# A helical minibinder against a halobacterial HxlR-family regulator

The binder covers a mostly helical surface on an HxlR-family transcriptional regulator from Halobacteria. There, a small nonpolar patch lies among many aspartates and glutamates.

Target sequence: MAETPDSATETADSSSPGHDCLCPLGGVMDLLSRRYAMQLVCVVDAIGPARYGDIEATFEEVSSSTLSTRLEELVDAGILSREQYDEIPPRVEYELTETGEELGERLEPLLRWAEEIDETELATGQSKER

Starting binder, 83 residues: SLSPEEKKIIKELSKELSELMEEIEEAVIMVYEKYGDPEVLKKGKAFMDVLKKMKARNIKRAARVGIFLVSQRIRKLRELLAQ

Modelled complex:
């Protein structure tokens, strides 16, 4: 598996005194930049608690391995929690932690704003966008 | 306890989401009729079932997420219809 770019591994950046005030690129921001991460947080927030199949249904195309990896990363980061209930078959649910709820509140307006920008670009008639 | 402003916002979002839910239901059927792929119906049903859960829970935030997701899905389905 290819190693992801290390854009913000410096935890104690002493070379840029103002860097911490502008755009922290490590920690949670690095996780959120991964494919599907922000949408997953918002989807689990909206459904919560959410089963894997419910989450998967909100994506048009996603591999099971990619979705599972993102969920595990979000759980490991303390944004989501995973609960398994003793049923047959076992029921597994994801939901936001308290930190995840705070994150979801901040993500929703950001994603809504980004959609408005995308709609404006689509309205210009461009057939391909970056 | 919801403020009058929040009640108005929820009403507007719920109306918009309901209208989009009708649009996506029609779009799913039209894509299925054009291509004959039963997976379109299966995925469409799963998606709409999830949206119903969102509508029933955290109403305001769920409605905004639901509108976002449905709008994206409708655009993709319309692209398929235009091909």
């Amino acid at each position: 598996m290819a190693e992801t770019p290390d854009s913000a591994t410096e935890t104690a950046d002493s070379s840029s005194p103002g860097h911490d005030c502008l755009c922290p690129l490590g920690g949670v921001m690095d996780l959120l930049s991964r494919r599907y991460a922000m949408q997953l947080v918002c989807v689990v927030d909206a459904i919560g608690p959410a089963r894997y199949g419910d989450i998967e249904a909100t994506f048009e195309e996603v591999s099971s391995s990619t979705l599972s990896t993102r969920l595990e990363e979000l759980v490991d980061a303390g944004i989501l929690s995973r609960e398994q209930y003793d049923e047959i078959p076992p029921r597994v649910e994801y939901e936001l932690t308290e930190t995840g709820e705070e994150l979801g509140e901040r993500l929703e307006p950001l994603l809504r704003w980004a959609e408005e920008i995308d709609e404006t670009e689509l309205a210009t008639g461009q057939s391909k966008e970056r | 306890s919801l403020s009058p402003e929040e009640k108005k916002i929820i009403k507007e979002l719920s109306k918009e989401l309901s209208e989009l839910m009708e649009e996506i239901e029609e779009a799913v059927i039209m894509v299925y009729e054009k291509y004959g792929d039963p997976e379109v119906l299966k995925k469409g049903k799963a998606f709409m079932d999830v949206l119903k859960k969102m509508k029933a829970r955290n109403i305001k935030r769920a409605a905004r997420v639901g509108i976002f997701l449905v709008s994206q899905r409708i655009r993709k389905l319309r692209e398929l219809l235009a091909q």

At the outset, binder V50, M54, A62, V65 and L69 cover the patch around target C42, V43, A46 and I47. Binder K53, R61, R64 and R73 form salt bridges with the surrounding acids.

Every structure and every verdict on binding here comes from prediction, not measurement. Each variant is compared with the parent sequence, the best design so far, and all replacements are in the binder.

## 1. V50→M + F68→D

With V50→M + F68→D in place, the binder is predicted to fall far short of the parent sequence. In the parent, V50 on helix 2 rests against target I47, D54 and T58, and F68 on helix 3 against target E115. The variant cannot be placed reliably. Repulsion between aspartate and E115 is plausible, as is crowding by methionine.

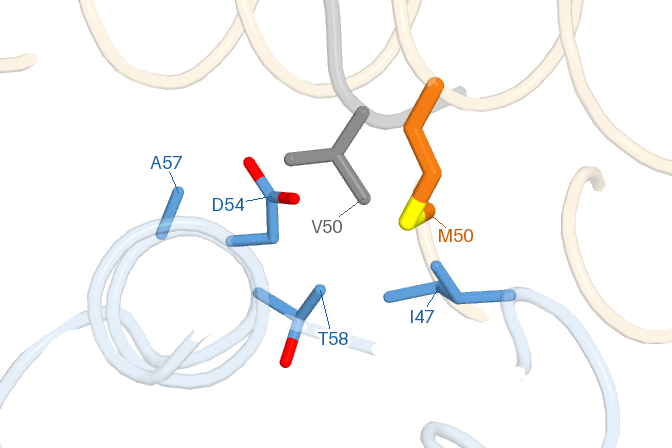
V50→M overlaid on the parent's pose near target I47, D54, A57 and T58, with the old side chain gray, the new one orange and target residues blue. Only one of the repeated predictions is pictured each time, with dashes for its possible hydrogen bonds; the discussion ignores those that don't recur across predictions.

## 2. F68→I + L69→A

Provided F68→I + L69→A is present, the binder's hold is expected to loosen sharply. L69 on helix 3 ordinarily reaches target Q39, V43 and T58, beside F68's contact with target E115. No dependable bound arrangement emerges, perhaps because shrinking both neighbours removes too much packing surface.

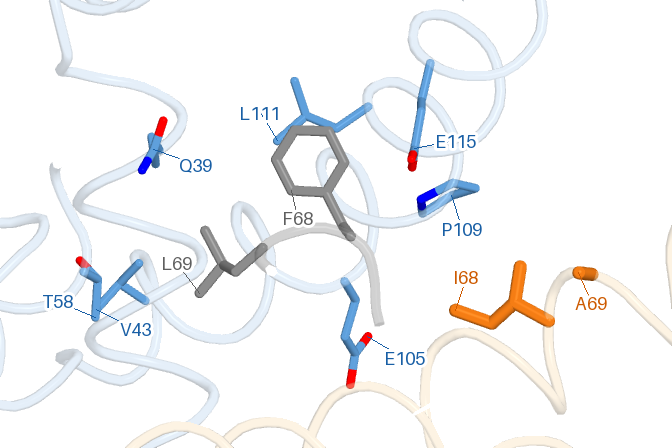
F68→I + L69→A overlaid on the parent's pose, with target residues including Q39, V43, T58 and E115.

## 3. F68→Y

The predicted effect of F68→Y on binding is negative. Phenylalanine lies against target E115, whereas tyrosine only grazes it. New contacts from binder K55 to target G48 and binder R64 to target R112 do not compensate. The added hydroxyl may be awkward to accommodate here.

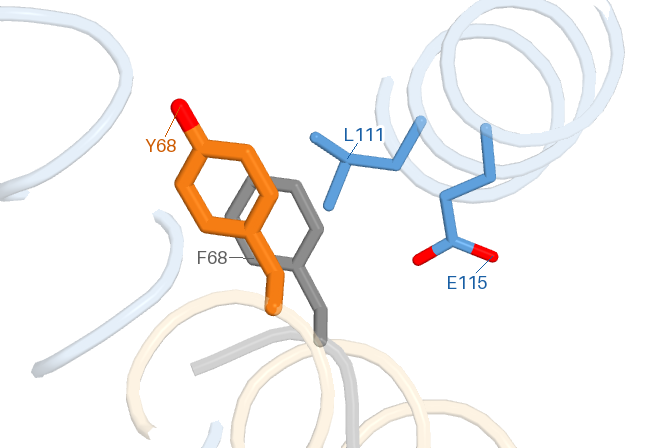
F68→Y beside target L111 and E115.

## 4. I9→E + V65→M + S71→K

For the I9→E + V65→M + S71→K variant, we'd expect stronger binding, and it becomes the parent sequence. On helix 3, M65 keeps valine's contacts with target C42 and A46 and extends to D45, L107, E108 and L111. K71 leans on target E115, which serine hardly reaches. Position 9 on helix 1 has no lasting contact in either form. Longer reach at 65 and a positive charge near acids at 71 could both help.

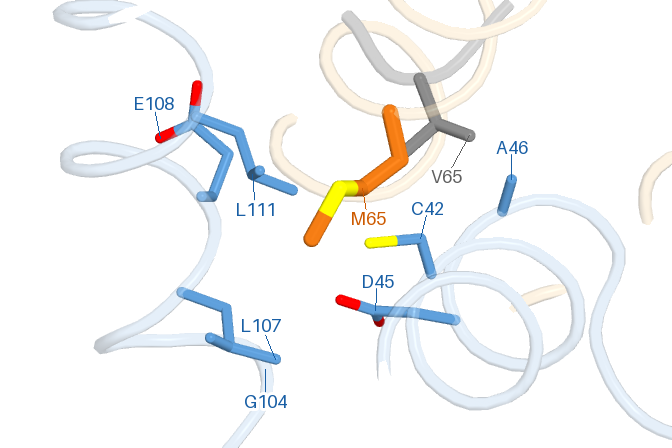
V65→M among target residues including C42, A46, L107 and L111.

## 5. A46→K + K55→S + R57→E

With A46→K + K55→S + R57→E on helix 2, the modelled binder appears to underperform the parent sequence. Where alanine skims target A57, K46 presses on it and pairs with target D54. The backbone hydrogen bond from position 55 shifts from target I47 to A46. Position 57 trades a salt bridge with target E95 for a like-charge approach to E101, and binder M54 leaves target A46 and I47. These costs probably outweigh the new pairing.

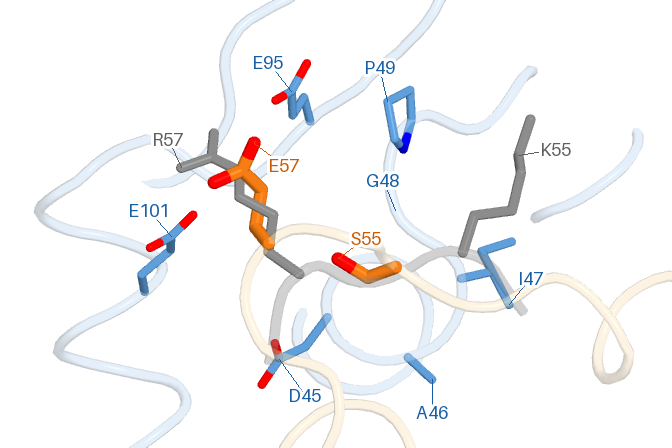
K55→S + R57→E near target residues including A46, I47, E95 and E101.

## 6. F47→L

Provided F47→L is present, the binder's hold is predicted to tighten, and the replacement is kept. On helix 2, phenylalanine sits against target T58, while leucine only brushes A57 and T58. Binder F68 and L69 also lose contact with target L111 and V43, respectively. The contacts do not explain this gain.

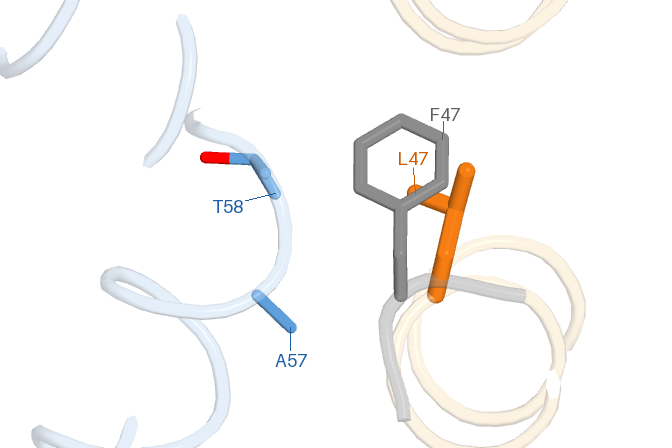
F47→L beside target A57 and T58.

## 7. A46→V + M54→Y + R61→Q

The computed effect of A46→V + M54→Y + R61→Q on binding is strongly negative. V46 meets target A57 more fully than alanine does. Y54 keeps target I47 but gives up target A46 and hydrogen-bonds to D54. On helix 3, Q61 still touches target D45 but lacks arginine's salt bridge, and binder R57 loses its bond to the D45 backbone. Weaker anchoring around target D45 and A46 may be responsible.

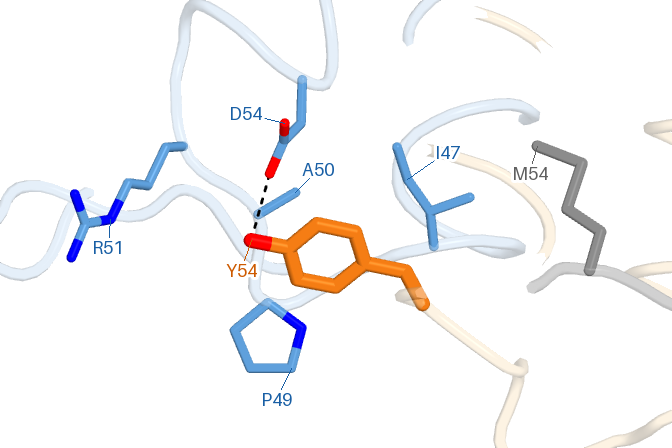
M54→Y near target residues including I47 and D54, with the parent overlaid on the new pose.

## 8. L47→F + R64→Y + M65→V

For the L47→F + R64→Y + M65→V variant, we'd expect binding on par with that of the parent sequence, which stays. F47 regains target T58, and V65 covers target C42, V43 and A46, where methionine meets Q39, C42 and A46. Y64 lies against target E108 and R112 without arginine's like charge beside R112. That relief might offset the two reversions.

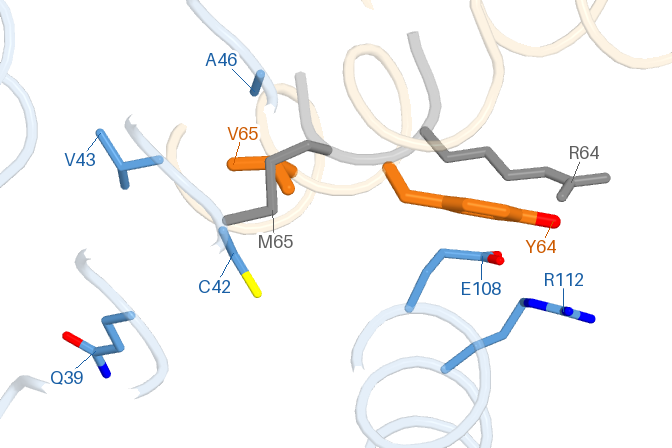
M65→V + R64→Y with target Q39, C42, V43, A46, E108 and R112.

## 9. R57→E

With R57→E alone, the binder is predicted to bind far more weakly than the parent sequence. In this parent, arginine hydrogen-bonds to the backbone of target D45 and A46. Glutamate finds no stable partner, and binder M54 loses target A46. A carboxylate cannot donate hydrogen bonds to backbone carbonyls, and the acidic surface probably repels it.

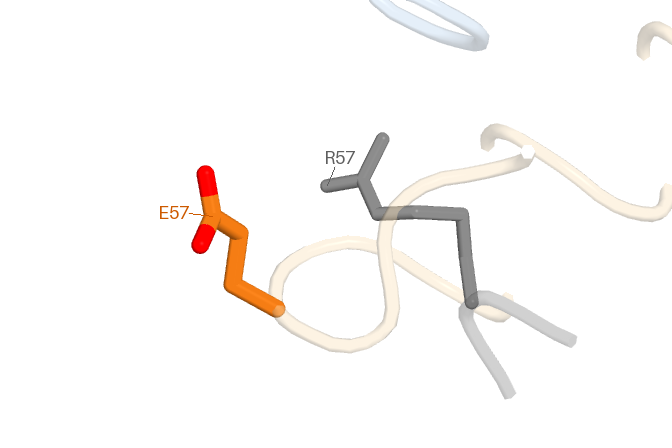
R57→E with the parent overlaid on the new pose and no target residue near enough to draw.

## 10. E16→K + R64→L

Provided E16→K + R64→L is present, the modelled hold tightens, making this the new parent sequence. On helix 1, K16 forms salt bridges with target E115 and E119, where glutamate has no regular contact. L64 settles against target L111, R112 and E115, removing a positive charge beside R112. Binder E9 now pairs with R112, while binder M54 reaches target V43 and binder K60 reaches target E108. Charge matching and nonpolar packing may both contribute.

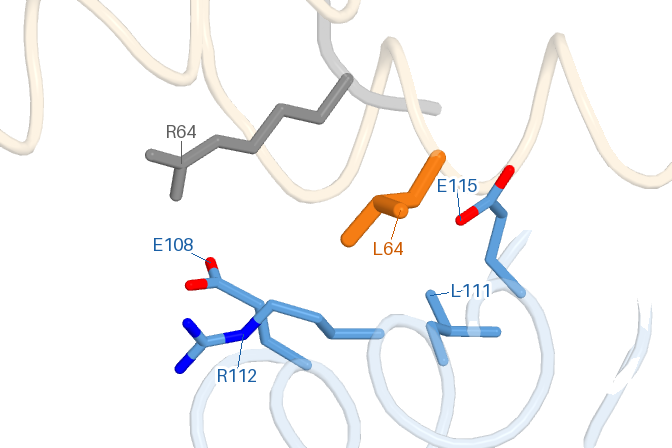
R64→L beside target E108, L111, R112 and E115.

## 11. E9→K + R57→H

The expected effect of E9→K + R57→H on binding is strongly negative. K9 loses glutamate's salt bridge with target R112. H57 touches target I47 instead of bonding to the backbone of D45 and A46, perhaps because histidine lacks arginine's reach. Either loss could matter.

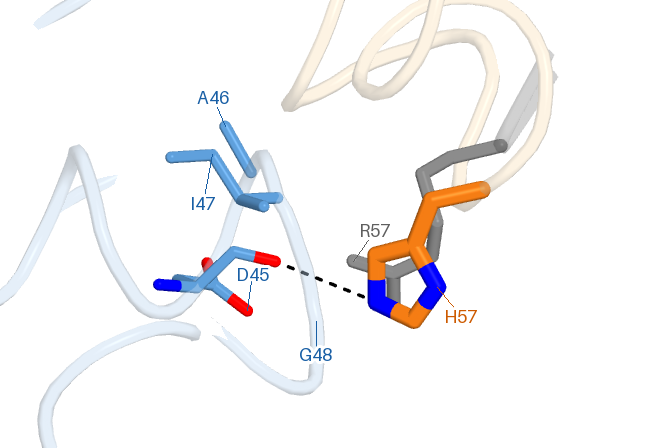
R57→H beside target D45, A46, I47 and G48.

## 12. K60→Y

For the K60→Y variant, we'd expect about the same binding, so the parent sequence stands. Lysine on helix 3 pairs with target E108 but sits near the positive R112. Tyrosine contacts both and hydrogen-bonds to R112, apparently an even trade.

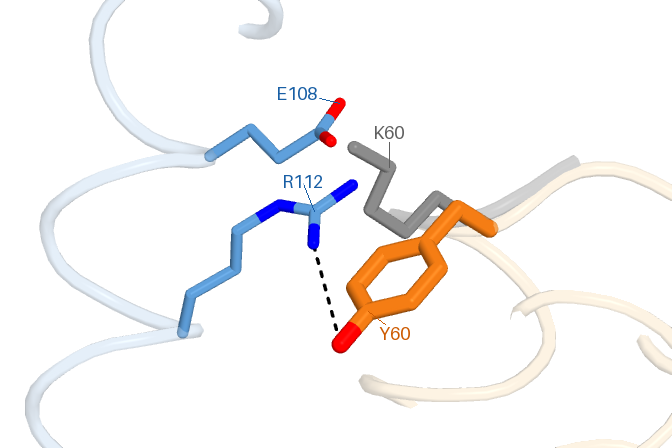
K60→Y beside target E108 and R112.

## 13. M65→I + Q72→A

With M65→I + Q72→A in place, predicted binding roughly matches that of the parent sequence, and neither replacement is kept. I65 retains target C42 and A46 while exchanging V43 for L111. On helix 3, A72 gives up only glancing contacts with target Q39, T58 and E60. The nonpolar patch seems adequately covered either way.

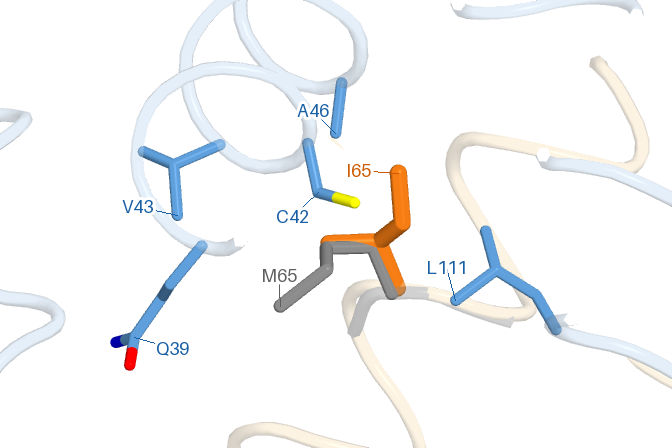
M65→I among target Q39, C42, V43, A46 and L111.

## 14. M54→F + M65→E

Provided M54→F + M65→E is present, the hold is predicted to loosen greatly. Both parent methionines cover target V43 and A46, with M54 also on I47 and M65 on C42. The variant has no trustworthy placement. Burying a charge at 65 is probably costly, and the rigid ring at 54 may also fit poorly.

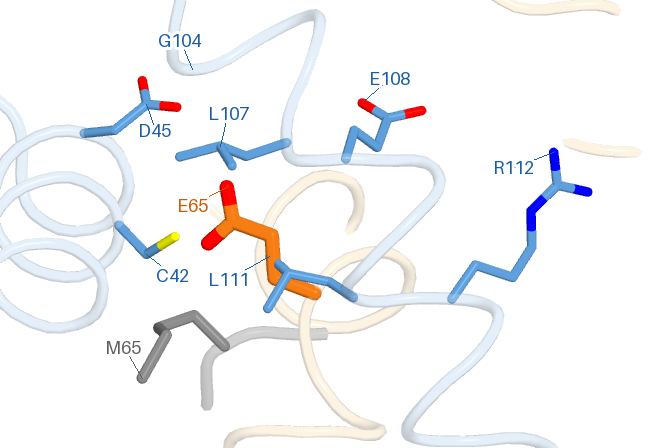
M65→E overlaid on the parent's pose, near target residues including C42, D45, E108 and L111.

## 15. R57→K + Q72→E

The modelled effect of R57→K + Q72→E on binding is strongly negative. K57 loses the bonds to the target's D45 and A46 backbone and scarcely reaches E101, while E72 loses glutamine's faint contacts. Positive charge alone may not substitute for arginine's branched hydrogen-bonding group, although another acid at 72 could also hurt.

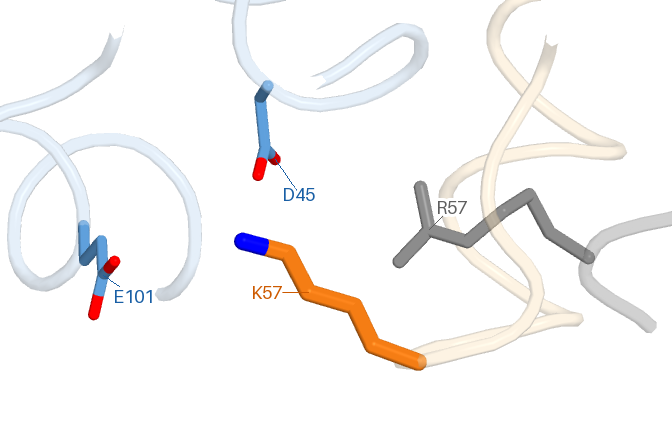
R57→K near target D45 and E101, with the parent overlaid on the new pose.

## 16. I24→Y + L64→R

For the I24→Y + L64→R variant, we'd expect weaker binding than the parent sequence's. Position 24 on helix 1 has no persistent target contact before or after. R64 gains target E108 but loses L111 and E115, and returns a like charge to R112's side. The salt bridges from binder E9 and K16 also disappear. Position 64 is the likelier cause, though it is not tested alone.

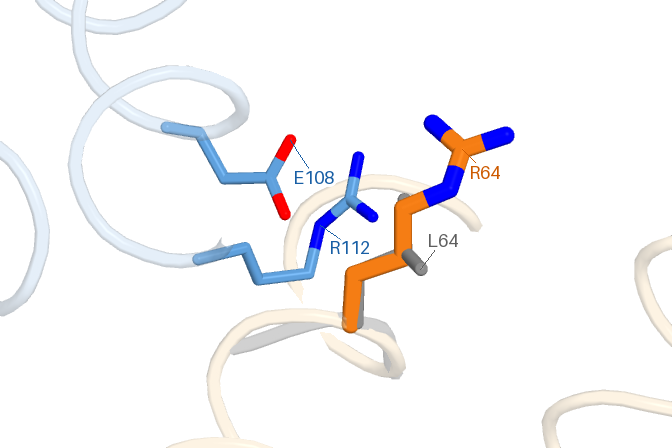
L64→R beside target E108 and R112.

## The resulting design

Variant 10 is the best overall, with far better predicted binding than the start and a confidently modelled interface. It carries I9→E + E16→K + F47→L + R64→L + V65→M + S71→K.

Final sequence: SLSPEEKKEIKELSKKLSELMEEIEEAVIMVYEKYGDPEVLKKGKALMDVLKKMKARNIKRAALMGIFLVKQRIRKLRELLAQ

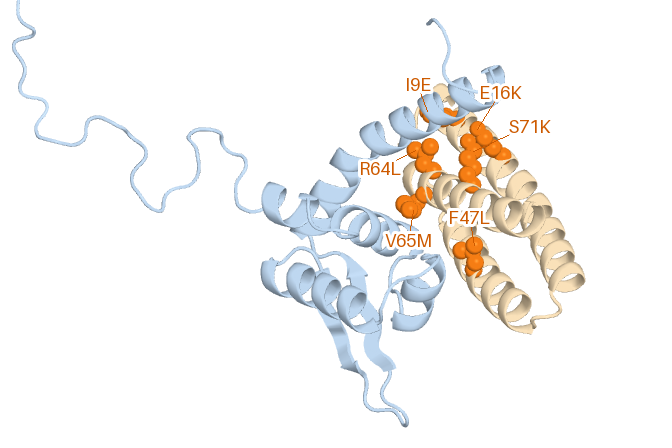
The final complex, with the target pale blue, the binder pale orange and side chains that differ from the start as orange spheres.

## What this target wants

The predictions favor a nonpolar centre over target C42, V43, A46 and I47, supplied by binder V50, M54, A62 and M65. Isoleucine or valine at 65 also appears in variants that hold level. Nearby, they favor leucine at binder 47, for unclear reasons, and phenylalanine over tyrosine at 68. Combined replacements suggest keeping L69 and placing an uncharged side chain at 64, beside target R112.

Around that centre, the best-supported polar residue is binder R57, bonded to the target's D45 and A46 backbone: every variant replacing it is predicted to bind more weakly. The favored design also matches charges locally, with binder K53 at target D54, R61 at D45 and E108, K16 and K71 at E115 and E119, and E9 at R112. Binder position 60 accepts lysine or tyrosine.

The predictions argue against glutamate at binder 57. Less certainly, since these replacements come with others, they disfavor acids at 65 and 68, aromatic rings at 54, smaller side chains at 68 and 69, and loss of the charge at 61.